Our target was a uracil-DNA glycosylase-like domain-containing protein from Actinomycetes: MNDWVERLRERLGDAESVPWFDPAAGGTEARSLFLLEAPGQKSMGAEAPLRRTGSGIISIDNDDPTAQNCWTLRAEAGLPYRESLHWNIVPWYLGTADRIAAPGRTEIQRAAPFLHEVISMLPKLEVVVPMGRKAQAGWAAYQERYAPAVHTLTTWHPSPRVFASRPAARQEILDVLRRAADLLDVDVPPAEGD

We began with this 79-residue minibinder: SLGGRLTFAELAREAEQRGISHADLYNFFHISDDGDDDDEDAGEEEVTKEELERLIAMAAEQNPKMQAILEELLDLYFN

Co-folded model of the target and the binder:
Amino acid sequence: MNDWVERLRERLGDAESVPWFDPAAGGTEARSLFLLEAPGQKSMGAEAPLRRTGSGIISIDNDDPTAQNCWTLRAEAGLPYRESLHWNIVPWYLGTADRIAAPGRTEIQRAAPFLHEVISMLPKLEVVVPMGRKAQAGWAAYQERYAPAVHTLTTWHPSPRVFASRPAARQEILDVLRRAADLLDVDVPPAEGD
Amino acid sequence: SLGGRLTFAELAREAEQRGISHADLYNFFHISDDGDDDDEDAGEEEVTKEELERLIAMAAEQNPKMQAILEELLDLYFN
Repeated sequence: MNDWVERLRERLGDAESVPWFDPAAGGTEARSLFLLEAPGQKSMGAEAPLRRTGSGIISIDNDDPTAQNCWTLRAEAGLPYRESLHWNIVPWYLGTADRIAAPGRTEIQRAAPFLHEVISMLPKLEVVVPMGRKAQAGWAAYQERYAPAVHTLTTWHPSPRVFASRPAARQEILDVLRRAADLLDVDVPPAEGD
Repeated sequence: SLGGRLTFAELAREAEQRGISHADLYNFFHISDDGDDDDEDAGEEEVTKEELERLIAMAAEQNPKMQAILEELLDLYFN
């Protein structure tokens, strides 16, 4: 999958940068795909010395609060890391060195063919989980255009602000991830509260 | 913005003024610079004391500079 990222970077040119897929995650073996709206700045400047300079990895193992929440909730739901993949509706960073922008309708529409290339590389994919309203809008636009043969389960964005504002959101995300595990026929440990 | 209320957008701006990067603000608050956010009315809603305490608890695990700044803001606005 990361050969595709190299080709995409060449197609997009200087002003845009695409993070790598996480090499420790599911890759082409992924049965579930979790979508956020676009890369965050920390995925562009990875801390780990094994990551490329000037480009990061889309990973729930990144040092940021949203990634940390995803890691914990995926583990609680019993979704195998090696059968999961995290990605974005828009694969390229939308901000500047100092600012992050959210994707608008134009960016979502421009990104849909590239998302289709990614989905086409996932022959085992059964479940897609768009997390948050921007990812849900991007996925709905993708579904309208390409009609993929996968289950869709929507849920909240896993940011700390969402969890602070909506205390039930963490549990609702966990419930959705457990539904994803059930659809994949994965053994799920008994639920334990946070 | 000190007129007796504090919104999530104002909280994020106070943290930015105190040195939190735009990337850390977005990853924590999920409020973009172009006015889009992922949750309806998220930036315009007032922060309760309890919400700010929950944010501080999450920051303690992930961003000590954010934690310290949010604790200062808790004292300033709610004590």

The site included the target's Lys42, a patch from Asp64 to Thr66, a loop carrying Arg99 and Ile100, the basic pair Arg133 and Lys134, and a stretch from Trp156 to Pro167. The binder met it mainly with helix 2, the acidic loop that followed, and helix 4. Every structure here was computed, and every binding outcome was inferred from those models rather than measured.

Each design was made from the best one so far, which I'll call the baseline, and only improvements were carried forward.

## Design 1: F8H

After F8H, the binder showed about the same predicted affinity as the start. Like phenylalanine, histidine in helix 1 lay against the target's Arg161. It added a hydrogen bond to Ser165, without evident benefit.

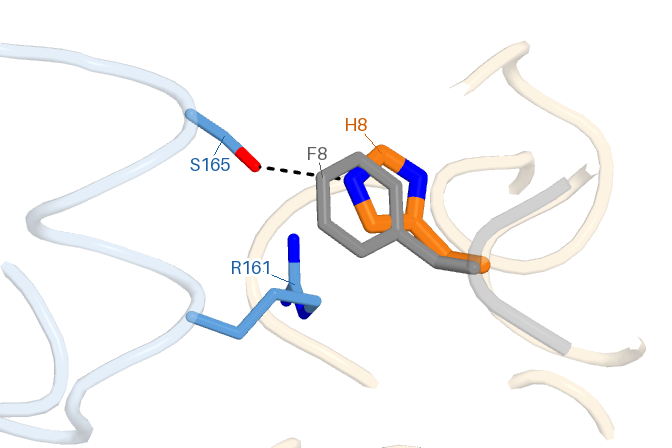
F8H, with the old side chain gray, the new one orange, and target Arg161 and Ser165 blue. These views use one predicted model apiece and draw its polar contacts as dashes; some don't hold up in repeat predictions, and the text doesn't count them.

## Design 2: D39Q/Q62S

Built into the baseline, D39Q/Q62S roughly preserved predicted binding. Position 39 in helix 3 lost its salt bridge to target Arg166, and position 62 in helix 4 lost its packing against Pro65, suggesting that neither contact was essential.

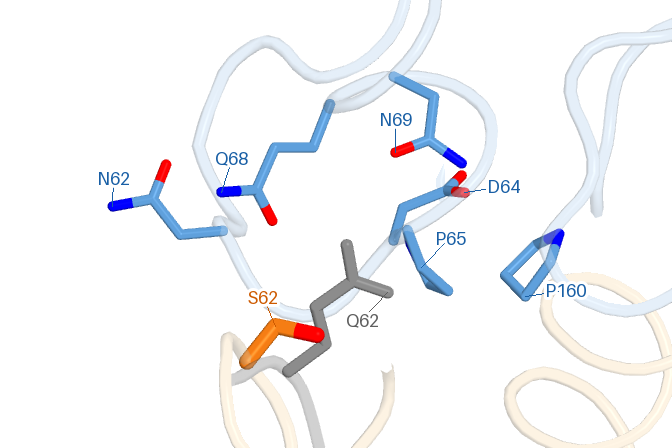
Q62S beside target Asn62, Pro65 and Gln68.

## Design 3: I31H

I31H shifted predicted binding strongly for the better, giving us a new baseline. The loop isoleucine had made no lasting target contact, whereas histidine settled against Arg161. The binder also moved, and its Ala42 and Glu45 gained a backbone hydrogen bond and a salt bridge, respectively, to that arginine. Although some contacts were lost, this fuller engagement of Arg161 plausibly explained the gain.

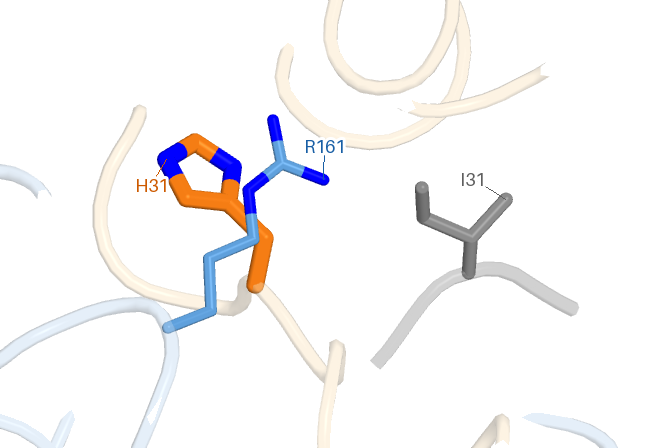
I31H beside target Arg161, with the old binder overlaid on the new pose.

## Design 4: F8A

The F8A variant fell far below the baseline in predicted binding. Alanine removed the ring that had rested on target Arg161, and the binder could no longer be placed reliably. Arginine's flat guanidinium group pairs well with rings, and a methyl group was probably a poor substitute.

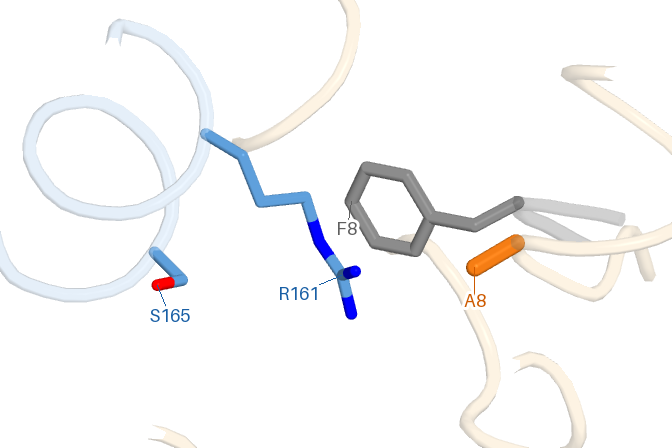
F8A near target Arg161 and Ser165.

## Design 5: F29D/S32D

After F29D/S32D, the binder lost predicted affinity. In helix 2, Asp29 formed a salt bridge with target Arg161, which phenylalanine had only grazed. In the loop, Ser32 had contacted target Arg133 and His157, and Asp32 hydrogen-bonded to both backbones while also reaching Gly132. Those contacts didn't explain the loss, and this pair couldn't tell us which mutation was responsible.

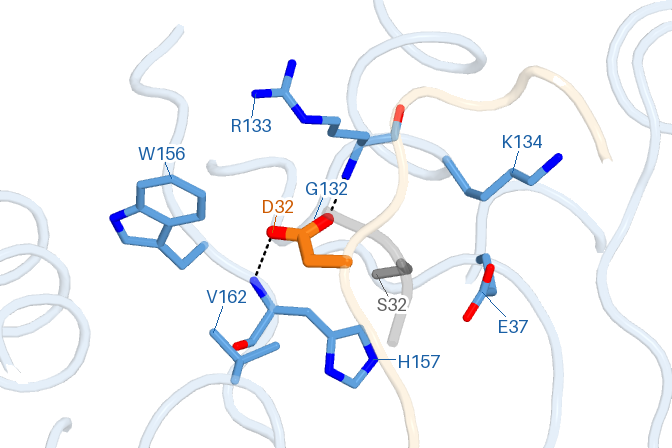
S32D among target Glu37, Gly132, Arg133 and His157.

## Design 6: F8I/F29D

Introduced together, F8I/F29D greatly loosened predicted binding. Both phenylalanines had sat by target Arg161, and without them no dependable binding arrangement emerged. Branched isoleucine may have been unable to replace a flat ring, though Asp29 could have contributed too.

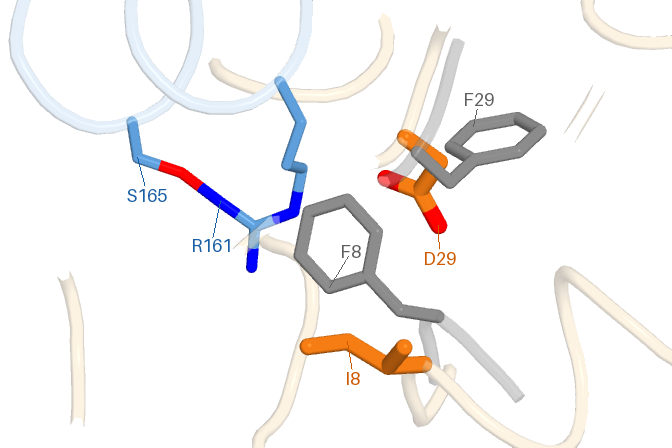
F8I/F29D near target Arg161 and Ser165.

## Design 7: F8W

F8W shifted predicted binding favorably and joined I31H in the baseline. Tryptophan kept the contact with target Arg161, presumably offering it a broader aromatic face. Elsewhere, binder His22 gained a hydrogen bond to the backbone of target Asp98, and binder Arg54 reached Pro167.

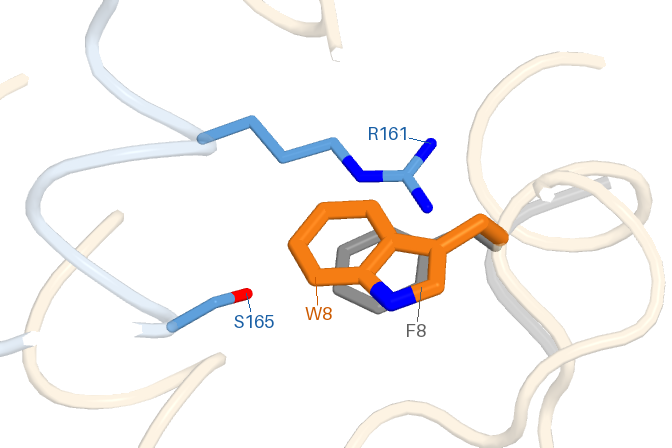
F8W beside target Arg161 and Ser165.

## Design 8: D37E

The D37E variant paralleled the baseline in predicted binding. The loop aspartate had merely brushed target Arg105, and glutamate found no consistent partner, so apparently little was at stake.

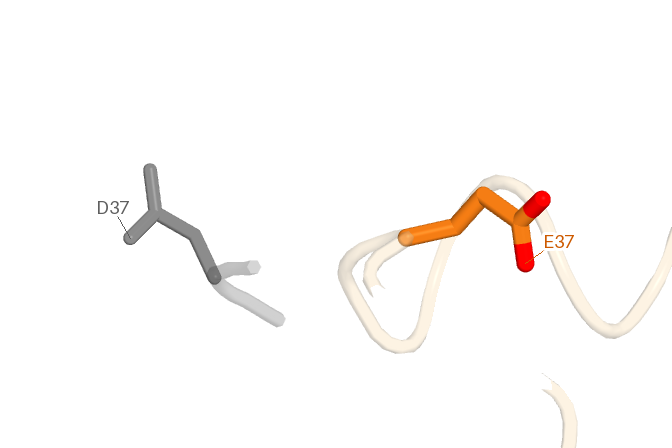
D37E, with the old binder overlaid on the new pose and no target residue close enough to draw.

## Design 9: R54A

After R54A, predicted affinity dropped. From helix 4, arginine had hydrogen-bonded to the backbone of target Ala164 and leaned on both Ala164 and Pro167. Alanine kept only the Ala164 packing, suggesting that reach and a hydrogen-bond donor mattered here.

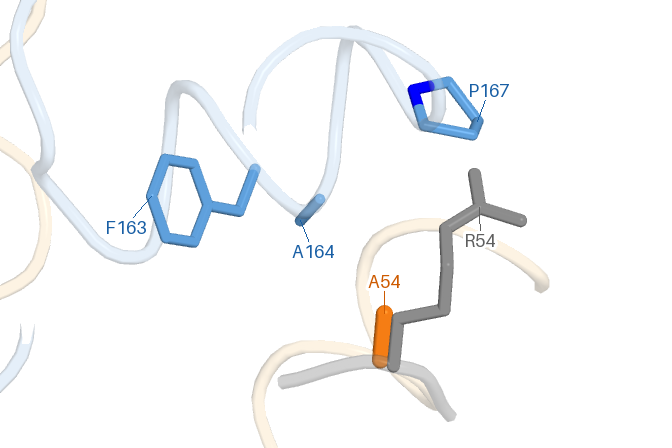
R54A opposite target Phe163, Ala164 and Pro167.

## Design 10: A42D

Engineered into helix 3, A42D loosened predicted binding. Yet aspartate retained the backbone hydrogen bond to target Arg161 and added a salt bridge. Perhaps another charge in this acidic stretch of the binder cost more than it earned; the contacts alone couldn't say.

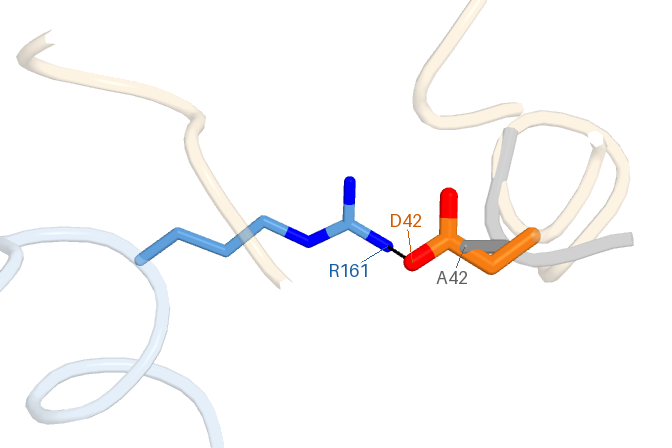
A42D beside target Arg161.

## Design 11: D33V

D33V, placed in the baseline, shifted predicted binding unfavorably. The loop aspartate had rested on target Trp156 and hydrogen-bonded to the backbones of Arg133 and His157. Valine's side chain couldn't make those bonds and met Arg161 instead, while binder His30 lost contacts with target His157 and Ser159. The loop seemed to have lost an anchor.

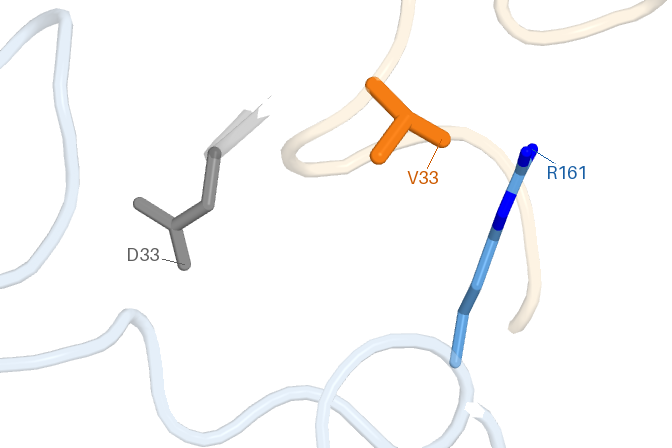
D33V near target Arg161, with the old binder overlaid on the new pose.

## Design 12: W8Y/N27D

The W8Y/N27D variant underperformed the baseline in predicted binding. Tyrosine still met target Arg161, with a smaller ring. In helix 2, Asp27 gained a salt bridge to target Lys42, but lost the backbone hydrogen bond to Thr66 and brought negative charge beside Asp64. Repulsion, reduced aromatic surface, or both could have been responsible.

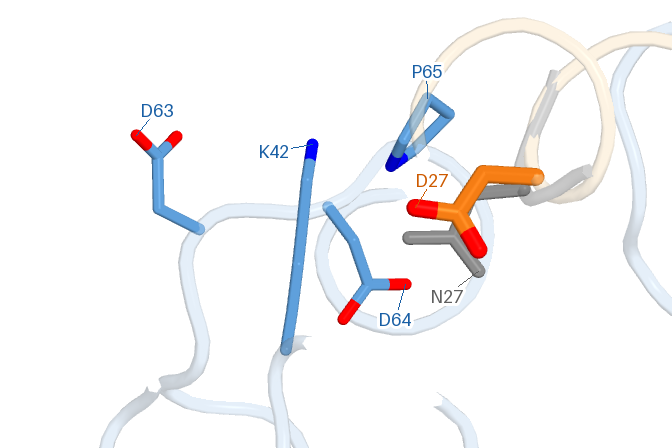
N27D among target Lys42, Asp63, Asp64 and Pro65.

## Design 13: D33S/D38P

After D33S/D38P, the binder showed lower predicted affinity. Ser33 gave up aspartate's backbone partners and only skimmed target Ala102, while Pro38, also in the loop, lost a faint contact with Lys134. A missing anchor at 33 was again plausible, but proline might also have distorted the loop.

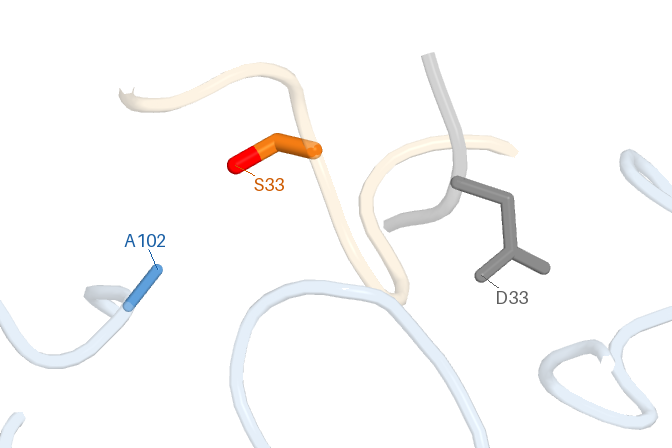
D33S near target Ala102, with the old binder overlaid on the new pose.

## Design 14: L25A/D33P

Together, L25A/D33P tightened predicted binding, and both entered the baseline. Position 25 in helix 2 had no stable target contact before or after. Pro33 traded aspartate's hydrogen bonds for broader packing against target Trp156, Val162, Ser165 and Arg166, while binder Asn27 gained hydrogen bonds to Asp64 and Thr66. Proline's rigid ring may have seated the loop as valine and serine had not, though we couldn't separate its effect from Ala25's.

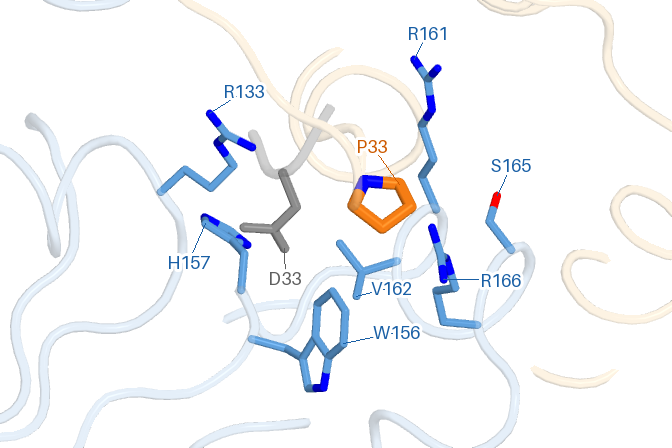
D33P among target Trp156, Val162, Ser165 and Arg166.

## Design 15: M58D

M58D left predicted binding about where it was. Methionine in helix 4 had covered target Pro160, Phe163 and Ala164, whereas aspartate scarcely reached Pro160. Binder Gln62 picked up target Gln68, but the contacts didn't really explain why losing that hydrophobic packing was tolerated.

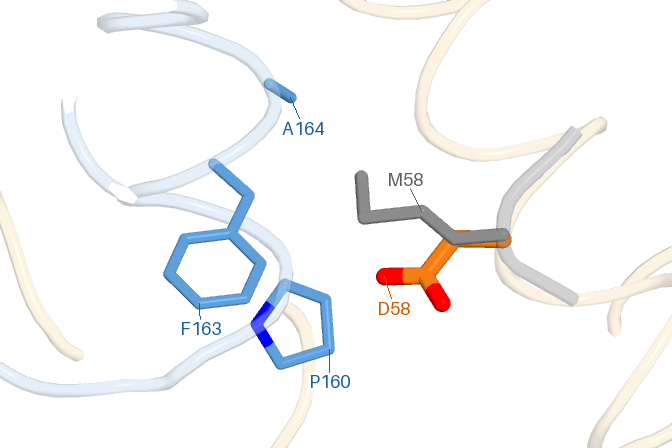
M58D opposite target Pro160, Phe163 and Ala164.

## Design 16: D37E

Made on the current baseline, the D37E variant roughly matched it in predicted binding. Aspartate had grazed target Lys134, and glutamate grazed both Arg133 and Lys134. Despite the complementary charges, neither formed a salt bridge.

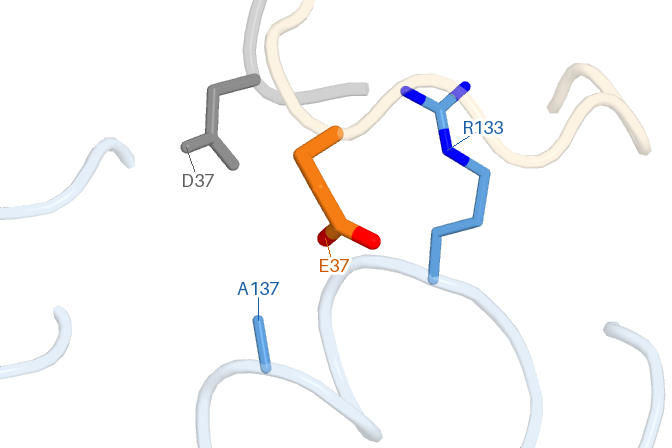
D37E near target Arg133 and Ala137, with the old binder overlaid on the new pose.

## Design 17: N27Q

After N27Q, predicted affinity was on a par with the baseline. Glutamine lost some of asparagine's hydrogen bonds but kept one to target Thr66, along with packing against Asp64 and Pro65. Either neutral amide seemed to suit this patch.

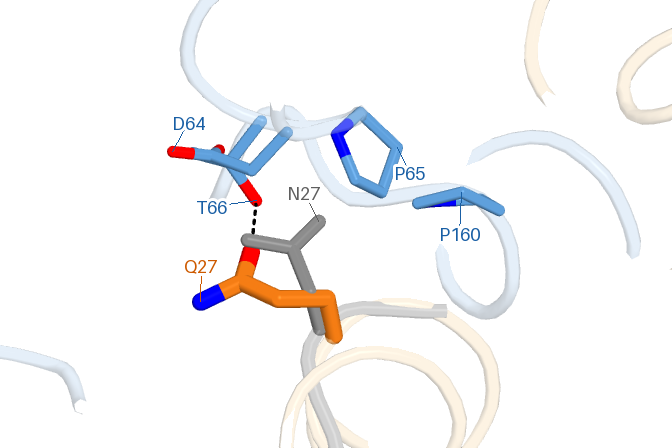
N27Q beside target Asp64, Pro65 and Thr66.

## Design 18: S32D

On its own, S32D loosened predicted binding. Serine had lightly touched target Arg161 and Val162. Aspartate instead hydrogen-bonded to the backbones of Arg133 and Lys134, but sat close to the target's Glu37, and binder Pro33 lost its contact with Trp156. Charge repulsion and a displaced loop probably outweighed the new bonds, which also fitted the loss with F29D/S32D.

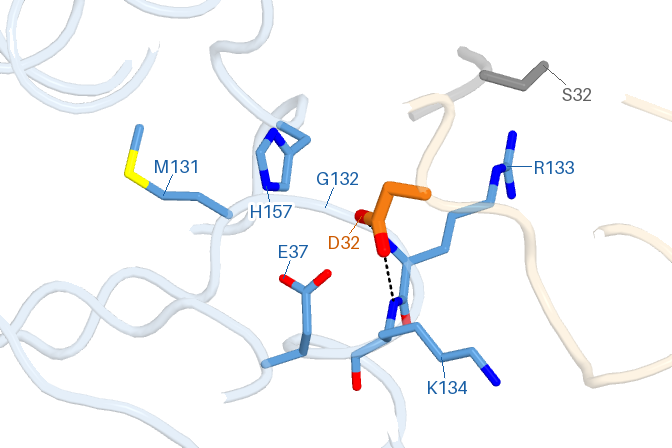
S32D near target Glu37, Arg133 and Lys134, with the old binder overlaid on the new pose.

## What the predictions favored

The best design carried F8W/L25A/I31H/D33P and was predicted to bind far better than the start: SLGGRLTWAELAREAEQRGISHADAYNFFHHSPDGDDDDEDAGEEEVTKEELERLIAMAAEQNPKMQAILEELLDLYFN

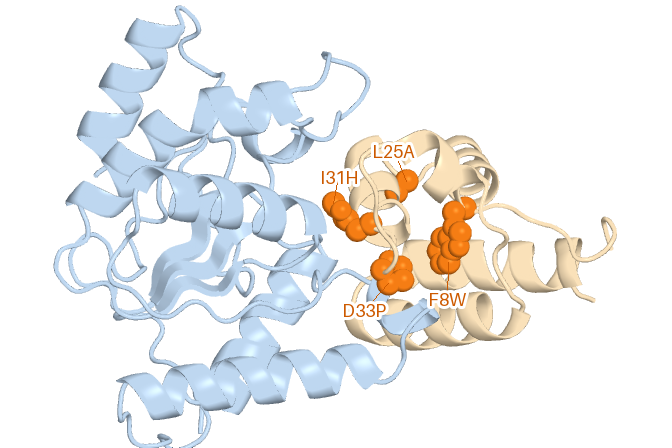
The final complex, with the target pale blue, the binder pale orange, and the F8W/L25A/I31H/D33P side chains as orange spheres.

So what did this target want? Above all, the predictions favored surrounding its Arg161, with an aromatic ring at binder position 8, preferably tryptophan, backbone hydrogen bonds from Phe28, Phe29 and Ala42, and a salt bridge from Glu45. In the binder's loop, they favored histidine at 31, which ended up against target His157 and Ser159, and proline at 33, tested only alongside Ala25. A neutral amide at 27 suited the target's Asp64 and Thr66, and arginine at 54 supplied the reach to Ala164 and Pro167. Binder positions 37, 39, 58 and 62 tolerated the mutations tried.

The predictions argued against removing the ring at 8, trimming Arg54, or putting valine at 33. They also disfavored aspartate at 32 or 42, and possibly at 27 or 29, even where it made a new hydrogen bond or salt bridge.